# Mutational analysis of a minibinder against a PemK-like protein

## Starting design

The starting design was an 84-residue helical minibinder directed against a PemK-like protein from Bacillota.

Target sequence: MDLEIGQVISARIRFNNFGLKSSSKHPYLIVGIDEELRTVEIAQLDSLQGKEYKAAMRCNKVIFCDEPIETVIDRDSYVQLDNTFRVELYDGLTRYRRQTDKLSEEKLKDVLKSYRSYHEVHHIDENKQVYMDRGEFENLQNT

Starting binder sequence: MLSREEIRKIIDRVIELHREGSLSAFIRMIFILSYLLREGDFEDIREVAHELDDRGVSLSYLDKLMDGANDVKNKIERARRERQ

The predicted pose of the binder on its target:
């Protein structure tokens, strides 16, 4: 099965071009797949609990895990629209998918709209424009 | 809930401190925003966040400031609870 936008992967990544790396696996929502450039774009997810101010911020998009009940997140969450990463698209990447289900169509459409709108008016600092090829990404998972 | 005057004062002061750019100003912004998180309702917080963004405080910078403010808010609330 190929990766699809709206699926969630659990992975360790490099956060910036100064080499800061995650110490544990975190969930990331797939927000883009470019087959011509062979890249997957992922956005960091985090738990919403006790953080209503996150919903007030235009750089964050809230995803409630009910109505409809979602299977790819287990709690109310937010996606960080300004905290995205690119990974090489390769067949083995599906190994890190939490499951084959996607975020519900309505919520995914809403998230993708917010994602596109945010990036139309905001520049992401070059230090945060992270790309990890297959080798680097696999190495991060095995450490 | 905060008054319209209080909201305006918070916005103006945070912008002033952001322009100053010192470590002292950064710390003061955190405490001002922790007050916003303690005393403001959701719409107060949304109005401040949106206005600061519109006036040129980058959302990623502001988001980090708000994380710091939330940490201060939580420490204050925990300290009050422990004195009971």
């Amino acid at each position: 099965m190929d990766l699809e936008i709206g699926q969630v992967i659990s992975a360790r990544i490099r956060f910036n071009n100064f080499g800061l790396k995650s110490s544990s696996k975190h969930p990331y929502l797939i927000v883009g797949i470019d087959e011509e450039l062979r890249t997957v774009e992922i956005a960091q997810l985090d738990s919403l609990q006790g953080k209503e101010y996150k919903a007030a911020m235009r750089c964050n998009k809230v995803i409630f895990c009910d109505e409809p009940i979602e299977t790819v997140i287990d709690r109310d969450s937010y996606v960080q629209l300004d905290n995205t990463f690119r990974v090489e698209l390769y067949d083995g990447l599906t190994r890190y998918r939490r499951q084959t289900d996607k975020l519900s169509e309505e919520k995914l459409k809403d998230v993708l709209k917010s994602y596109r709108s945010y990036h139309e008016v905001h520049h992401i600092d070059e230090n945060k424009q992270v790309y990890m090829d297959r080798g680097e990404f696999e190495n991060l998972q095995n450490t | 809930m905060l008054s319209r005057e209080e909201i305006r004062k918070i916005i103006d002061r945070v912008i002033e401190l952001h322009r100053e750019g010192s470590l002292s100003a950064f710390i003061r912004m955190i405490f001002i925003l922790s007050y916003l998180l303690r005393e403001g309702d959701f719409e107060d917080i949304r109005e401040v966040a949106h206005e600061l963004d519109d006036r040129g405080v980058s959302l990623s910078y502001l988001d980090k400031l708000m994380d710091g403010a939330n940490d201060v808010k939580n420490k204050i609330e925990r300290a009050r609870r422990e004195r009971q």

Structures and binding changes alike were predicted by computation for each variant, and none was measured.

The binder sat mainly on target residues Tyr53 to Cys59, which run from a helix into a loop. In binder helix 3, Phe42 lay against target Ala55 and Ala56, Arg46 against Ala56, and His50 against Arg58, with which Asp53 and Asp54 formed salt bridges. In helix 4, Leu59 touched target Arg58, Cys59, Tyr118 and His122, Leu62 met Met57, and Asp63 and Asp67 paired with Lys54. Binder Leu37, Met66, Asp67 and Asn70 surrounded target Tyr53.

Each step mutated the baseline, the best design up to that point. All mutations were in the binder.

## Step 1: p.Leu59Asn/p.Asp63Ser

This pair was predicted to improve binding greatly and became the baseline. Binder Asn59 kept the contact with target Cys59, gave up those with Arg58 and His122, and hydrogen-bonded to Tyr118. Ser63 exchanged the salt bridge to target Lys54 for contact with Met57, while binder His50 gained hydrogen bonds to target Ala56 and Arg58. Compact polar residues may have let the helices settle more closely, but neither mutation was tested alone.

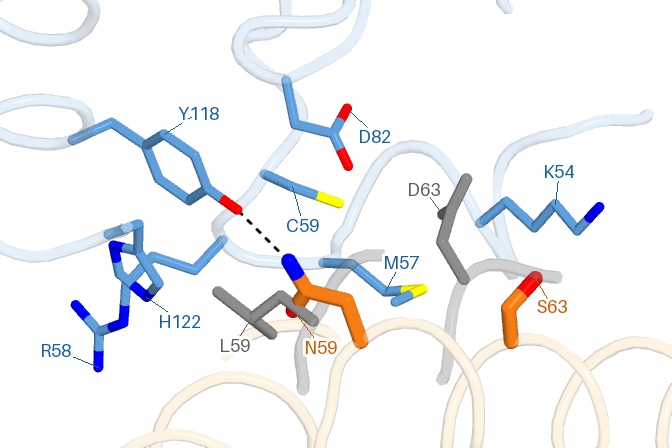
Binder mutations p.Leu59Asn/p.Asp63Ser near target Lys54, Met57, Cys59 and Tyr118, with old side chains in gray, new ones in orange and target residues in blue. Each close-up shows one of several predicted models, with close polar atoms joined by dashes; the description keeps to bonds found in a majority of the models.

## Step 2: p.Asp53Ser

Serine at position 53 was predicted to be strongly deleterious and was discarded. Binder Asp53, in helix 3, had formed a salt bridge with target Arg58, which the short, uncharged serine hardly reached. Binder Arg46 also left target Ala56, and Phe42 shifted from Ala55 toward Glu52. The charge pair probably helped hold the whole helix in position.

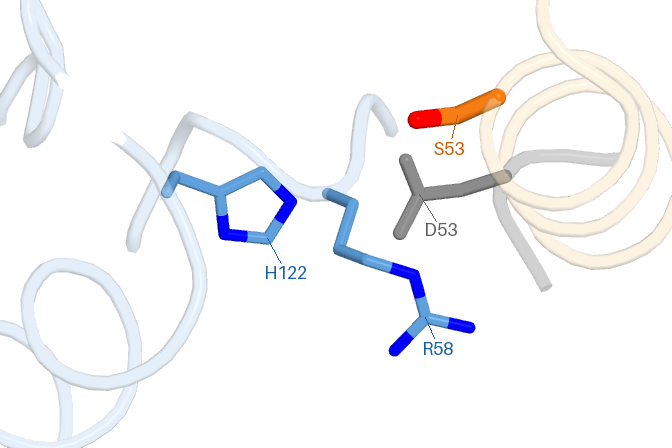
Binder p.Asp53Ser with target Arg58 and His122.

## Step 3: p.Leu37Asp

The prediction for p.Leu37Asp was neutral, and the baseline stood. Binder Leu37, in helix 2, had rested against the ring of target Tyr53, whereas aspartate only grazed it. The hydrophobic contact may have been dispensable, although the binder also adopted a different pose, which weakened that inference.

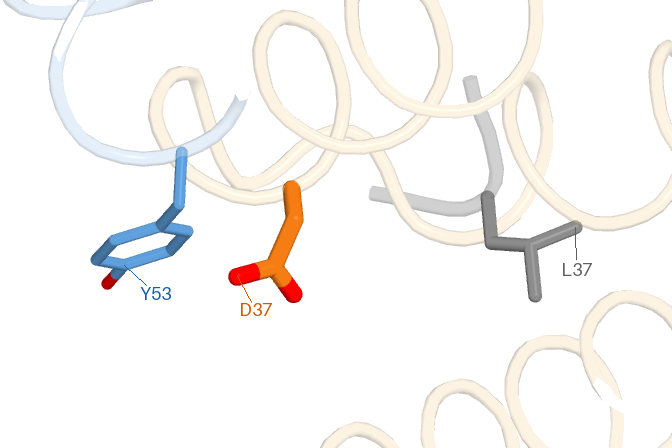
Binder p.Leu37Asp with target Tyr53, the old binder superposed on the new pose.

## Step 4: p.Asp53Ser/p.Ser63Ala

Together, these mutations were predicted to impair binding severely and were not retained. Binder Ala63 touched target Met57 as serine had, while Ser53 again lacked the salt bridge to Arg58. The shifts along helix 3 repeated those of step 2, so p.Asp53Ser probably sufficed to explain the result, and alanine offered no rescue.

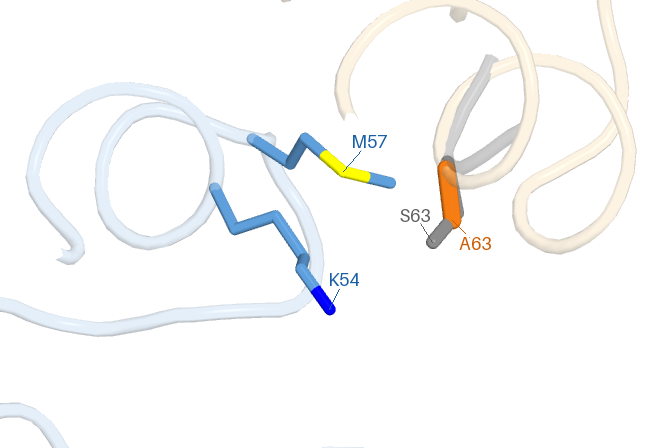
Binder p.Ser63Ala with target Lys54 and Met57.

## Step 5: p.Ala49Trp

A large loss of binding was predicted for p.Ala49Trp, which was dropped. Binder Ala49, in helix 3, had touched target Met57. Tryptophan kept that contact, reached Ala56 and hydrogen-bonded to the backbone of target Tyr53, but binder Leu62 lost its hold on Met57. The bulky indole probably crowded a space that suited a methyl group.

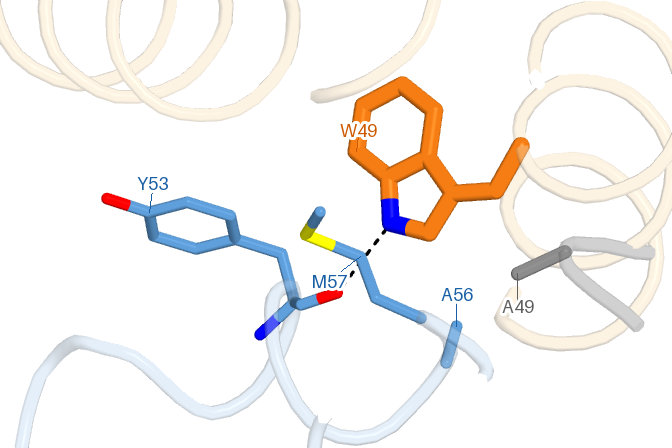
Binder p.Ala49Trp with target Tyr53, Ala56 and Met57.

## Step 6: p.Arg46Thr

This mutation was predicted to be beneficial and joined the baseline. Binder Arg46, in helix 3, had lain against target Ala56, which threonine merely brushed. Binder Asn59 moved from target Cys59 and Tyr118 to Met57 and a hydrogen bond with the Arg58 backbone. Binder Ser60 gained a hydrogen bond to target Asp82, while His50 lost its bond to Arg58. Removing a long cation near the target's lysine and arginine may have eased the fit.

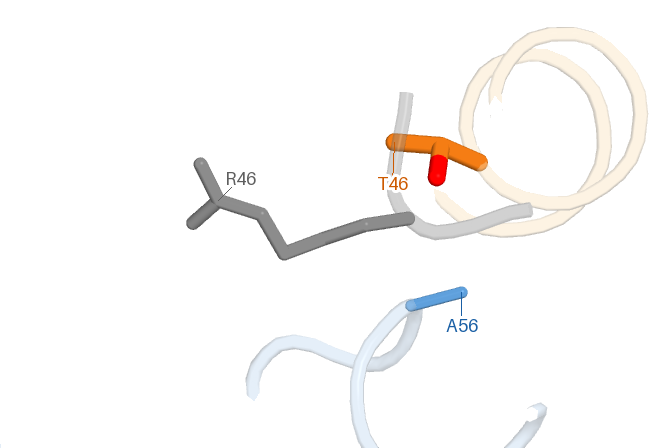
Binder p.Arg46Thr with target Ala56.

## Step 7: p.Met66Leu

Leucine at position 66 was predicted to leave binding essentially unchanged and was not adopted. Like methionine, it lay against target Tyr53 and Met57 from binder helix 4. Nearby contacts shifted, with binder Asn59 moving from target Met57 to Cys59, at no evident net cost. Either hydrophobic side chain appeared able to cover this patch.

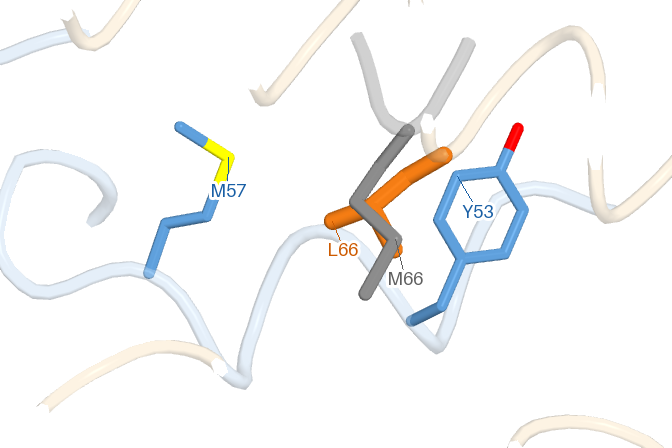
Binder p.Met66Leu with target Tyr53 and Met57.

## Step 8: p.Asp53Glu

The p.Asp53Glu mutation was predicted to impair binding, so aspartate stayed. Binder Glu53 preserved the salt bridge to target Arg58 and added a hydrogen bond to His122. However, binder Ser60 lost its bond to target Asp82, and Asn59 returned to Cys59 and Tyr118. With step 2, this suggested that length mattered as well as charge, the extra methylene perhaps altering how the helices sat.

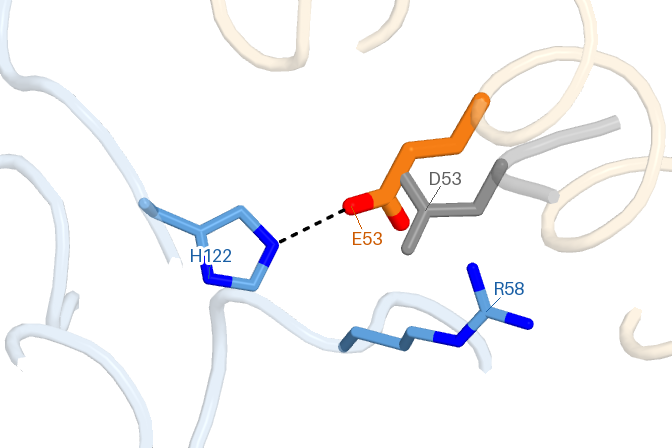
Binder p.Asp53Glu with target Arg58 and His122.

## Step 9: p.Arg13Asp/p.Met66Leu

This combination was predicted to be highly deleterious and was set aside. Binder position 13, in helix 1, had no stable target contact with either residue, yet the pose changed and Leu66 no longer held target Tyr53 or Met57. Because p.Met66Leu alone had been predicted to be neutral, the charge reversal was the likelier cause, possibly through the binder's own fold.

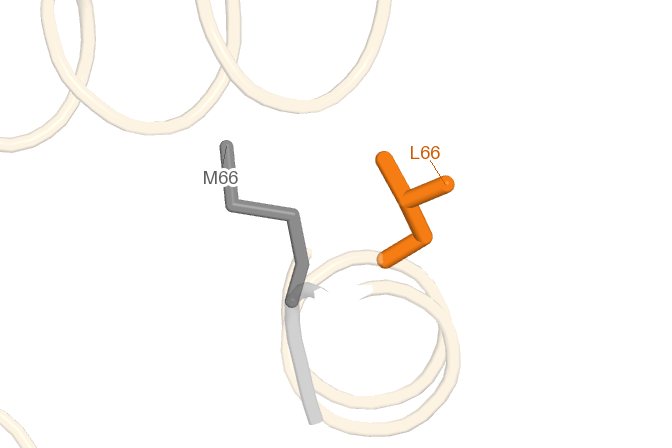
Binder p.Met66Leu, the old binder superposed on the new pose, with no target residue near enough to draw.

## Step 10: p.Asp41Thr/p.Asp53Glu

Binding was predicted to fall sharply with this pair, and the baseline was kept. Binder Glu53 engaged target Arg58 and His122 as in step 8, and Leu37 lost contact with target Tyr53. Position 41, in the loop before helix 3, formed no lasting target contact before or after. The predicted loss exceeded that for p.Asp53Glu alone, so Asp41 may have had a structural role, such as capping the helix.

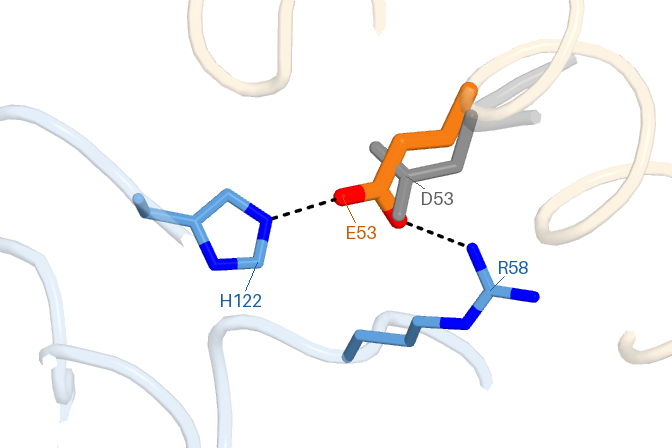
Binder p.Asp53Glu with target Arg58 and His122.

## Step 11: p.Arg28Ala

Alanine at position 28 was predicted to impair binding greatly and was rejected. Binder Arg28, in helix 2, had made no persistent contact with the target, yet the variant could not be placed reliably. Interface contacts did not explain this, although the arginine may have supported the helical bundle.

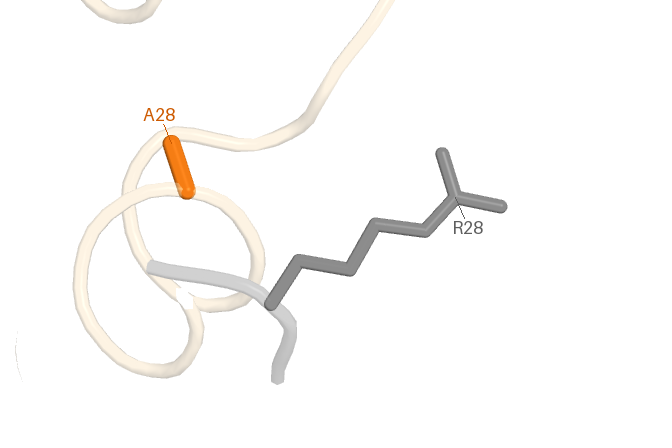
Binder p.Arg28Ala, the variant superposed on the earlier pose, with no target residue near enough to draw.

## Step 12: p.Ala49Val/p.Met66Leu

These mutations were predicted to be strongly deleterious and were not carried forward. Binder Ala49 had only skimmed target Ala56 and Met57, whereas valine pressed against both. Leu66 kept the contacts with target Tyr53 and Met57, but the hydrogen bonds from binder Asn59 to target Arg58 and from Ser60 to Asp82 disappeared. Given steps 5 and 7, added bulk at position 49 was the probable cause. Valine also favors helices less than alanine does.

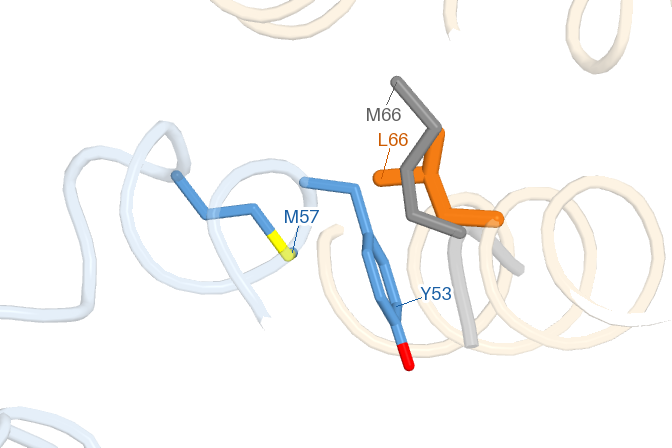
Binder p.Met66Leu with target Tyr53 and Met57.

## Step 13: p.Phe42Ala

For p.Phe42Ala, the prediction was impaired binding, and phenylalanine was retained. At the start of binder helix 3, the ring had covered target Ala55 and Ala56, while alanine made no sustained contact. These small target residues probably needed a large nonpolar partner to bury them.

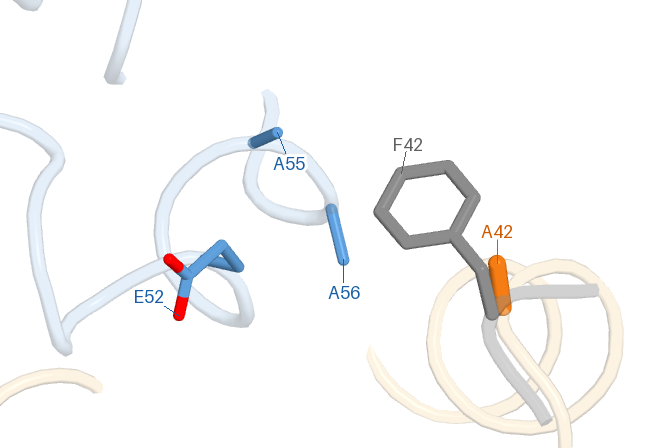
Binder p.Phe42Ala with target Glu52, Ala55 and Ala56.

## Step 14: p.Asn59Tyr

Tyrosine at position 59 was predicted to impair binding substantially and was discarded. Binder Asn59 had touched target Met57 and hydrogen-bonded to the Arg58 backbone. Tyrosine spread across Met57, Arg58, Cys59 and Tyr118 without that bond, and binder Ser60 lost its bond to target Asp82. Broader contact apparently could not replace a close polar fit.

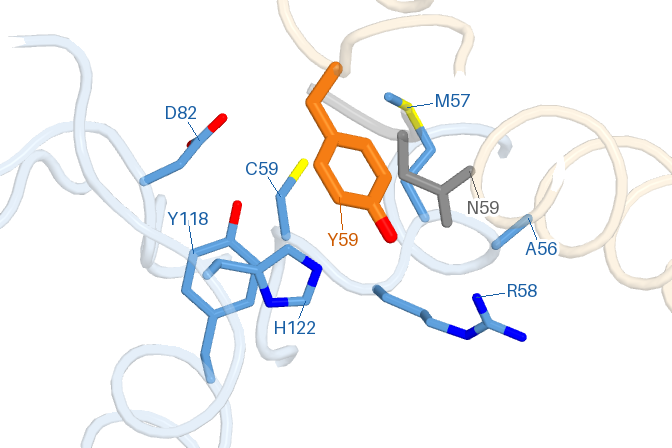
Binder p.Asn59Tyr with target residues including Met57, Arg58, Cys59, Asp82 and Tyr118.

## Step 15: p.Thr46Ser/p.Asn59Trp

A severe loss of binding was predicted for this pair, which was not kept. Binder Thr46 had been marginally in touch with target Ala56, and Asn59 had engaged Met57 and Arg58. The variant had no reliable placement, so new contacts could not be assigned. Step 14 suggested that tryptophan was too bulky, but the two mutations were not separated.

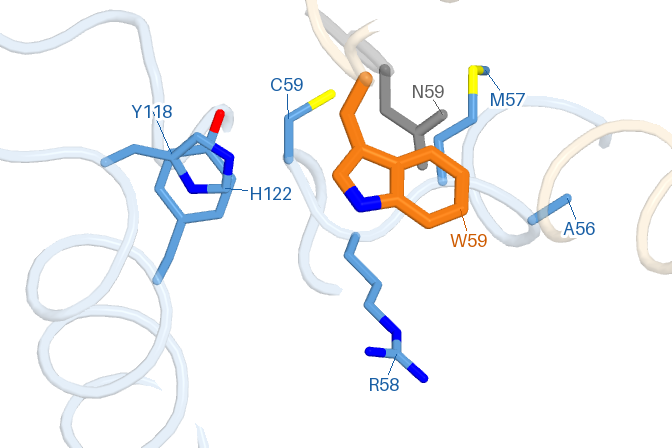
Binder p.Asn59Trp with target residues including Met57, Arg58, Cys59 and Tyr118.

## Step 16: p.Ser60Asp/p.Met66Leu

This variant was predicted to be deleterious, leaving the baseline in place. Binder Ser60, in helix 4, had hydrogen-bonded to target Asp82, whereas Asp60 formed a salt bridge with target Lys128. Leu66 still touched target Tyr53 and Met57, but binder Ser63 lost its backbone hydrogen bond to Lys54. Given step 7, Asp60 was the likelier cause, perhaps because Asp82 repelled its negative charge.

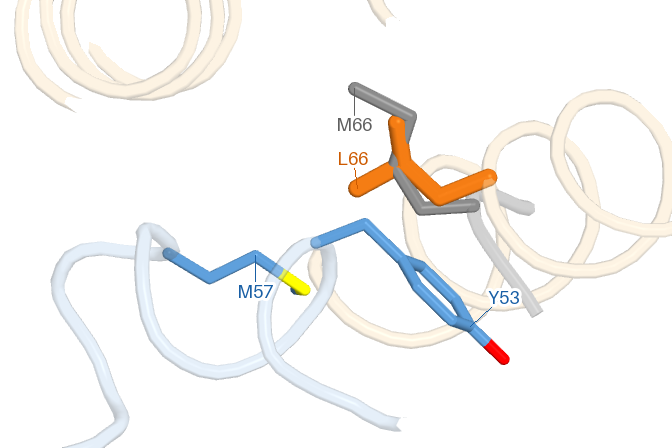
Binder p.Met66Leu with target Tyr53 and Met57.

## Step 17: p.Leu62Met

Methionine at position 62 was predicted to be markedly deleterious and was not adopted. Both residues contacted target Met57 from binder helix 4, but the variant lost the hydrogen bonds from binder Asn59 to target Arg58 and from Ser60 to Asp82. Branched leucine may have fitted better than flexible methionine, although the contacts did not explain the size of the effect.

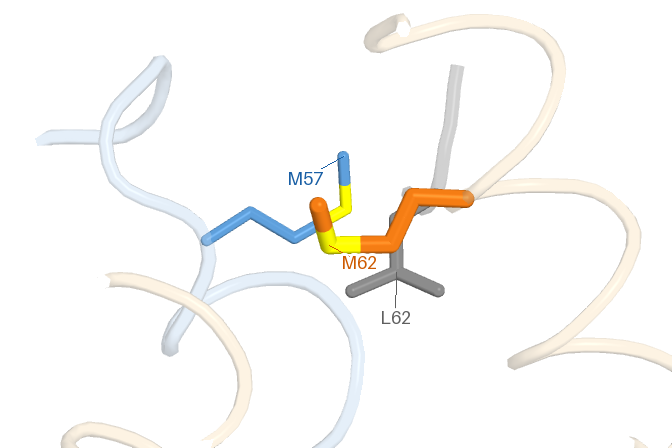
Binder p.Leu62Met with target Met57.

## Final design

The best design came from step 6 and carried p.Arg46Thr/p.Leu59Asn/p.Asp63Ser. It was predicted to bind far better than the starting design, with a confidently modelled interface.

Final binder sequence: MLSREEIRKIIDRVIELHREGSLSAFIRMIFILSYLLREGDFEDITEVAHELDDRGVSNSYLSKLMDGANDVKNKIERARRERQ

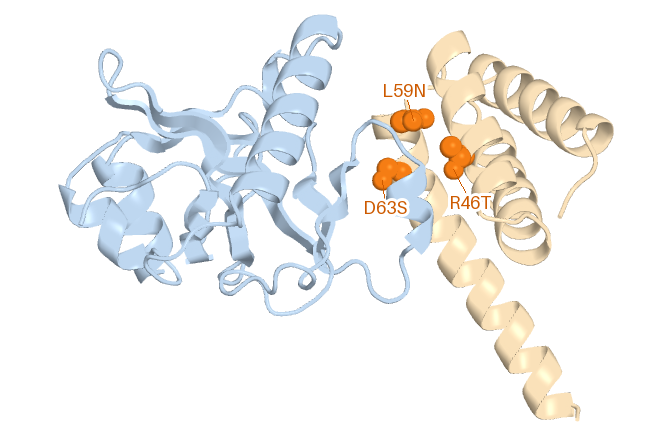
The final complex, with the target in pale blue, the binder in pale orange and side chains differing from the start as orange spheres.

## What the predictions favored against this target

The predictions favored a binder that enclosed the target's Tyr53–Arg58 stretch with closely fitted side chains. Target Arg58 was best served by aspartate at binder position 53, ahead of glutamate and well ahead of serine, with His50 and Asp54 alongside. Target Ala55 and Ala56 suited a large nonpolar cover, Phe42, and Met57 suited leucine at position 62. Target Tyr53 accepted methionine or leucine at position 66, flanked by binder Asp67 and Asn70, which were never varied.

Small, uncharged polar residues were favored elsewhere: binder Asn59 against the target Arg58 backbone, Ser60 against Asp82, Ser63 against Lys54, and threonine over arginine at position 46. The predicted gains from Asn59 and Ser63 were established only as a pair.

The predictions argued against enlarging binder Ala49, placing aromatic residues at position 59, or putting a negative charge beside target Asp82. They also cautioned against replacing binder Arg28, and probably Arg13 and Asp41, although none held a stable contact with the target. Extra contacts alone were a poor guide, since several larger side chains touched more of the target yet were predicted to impair binding.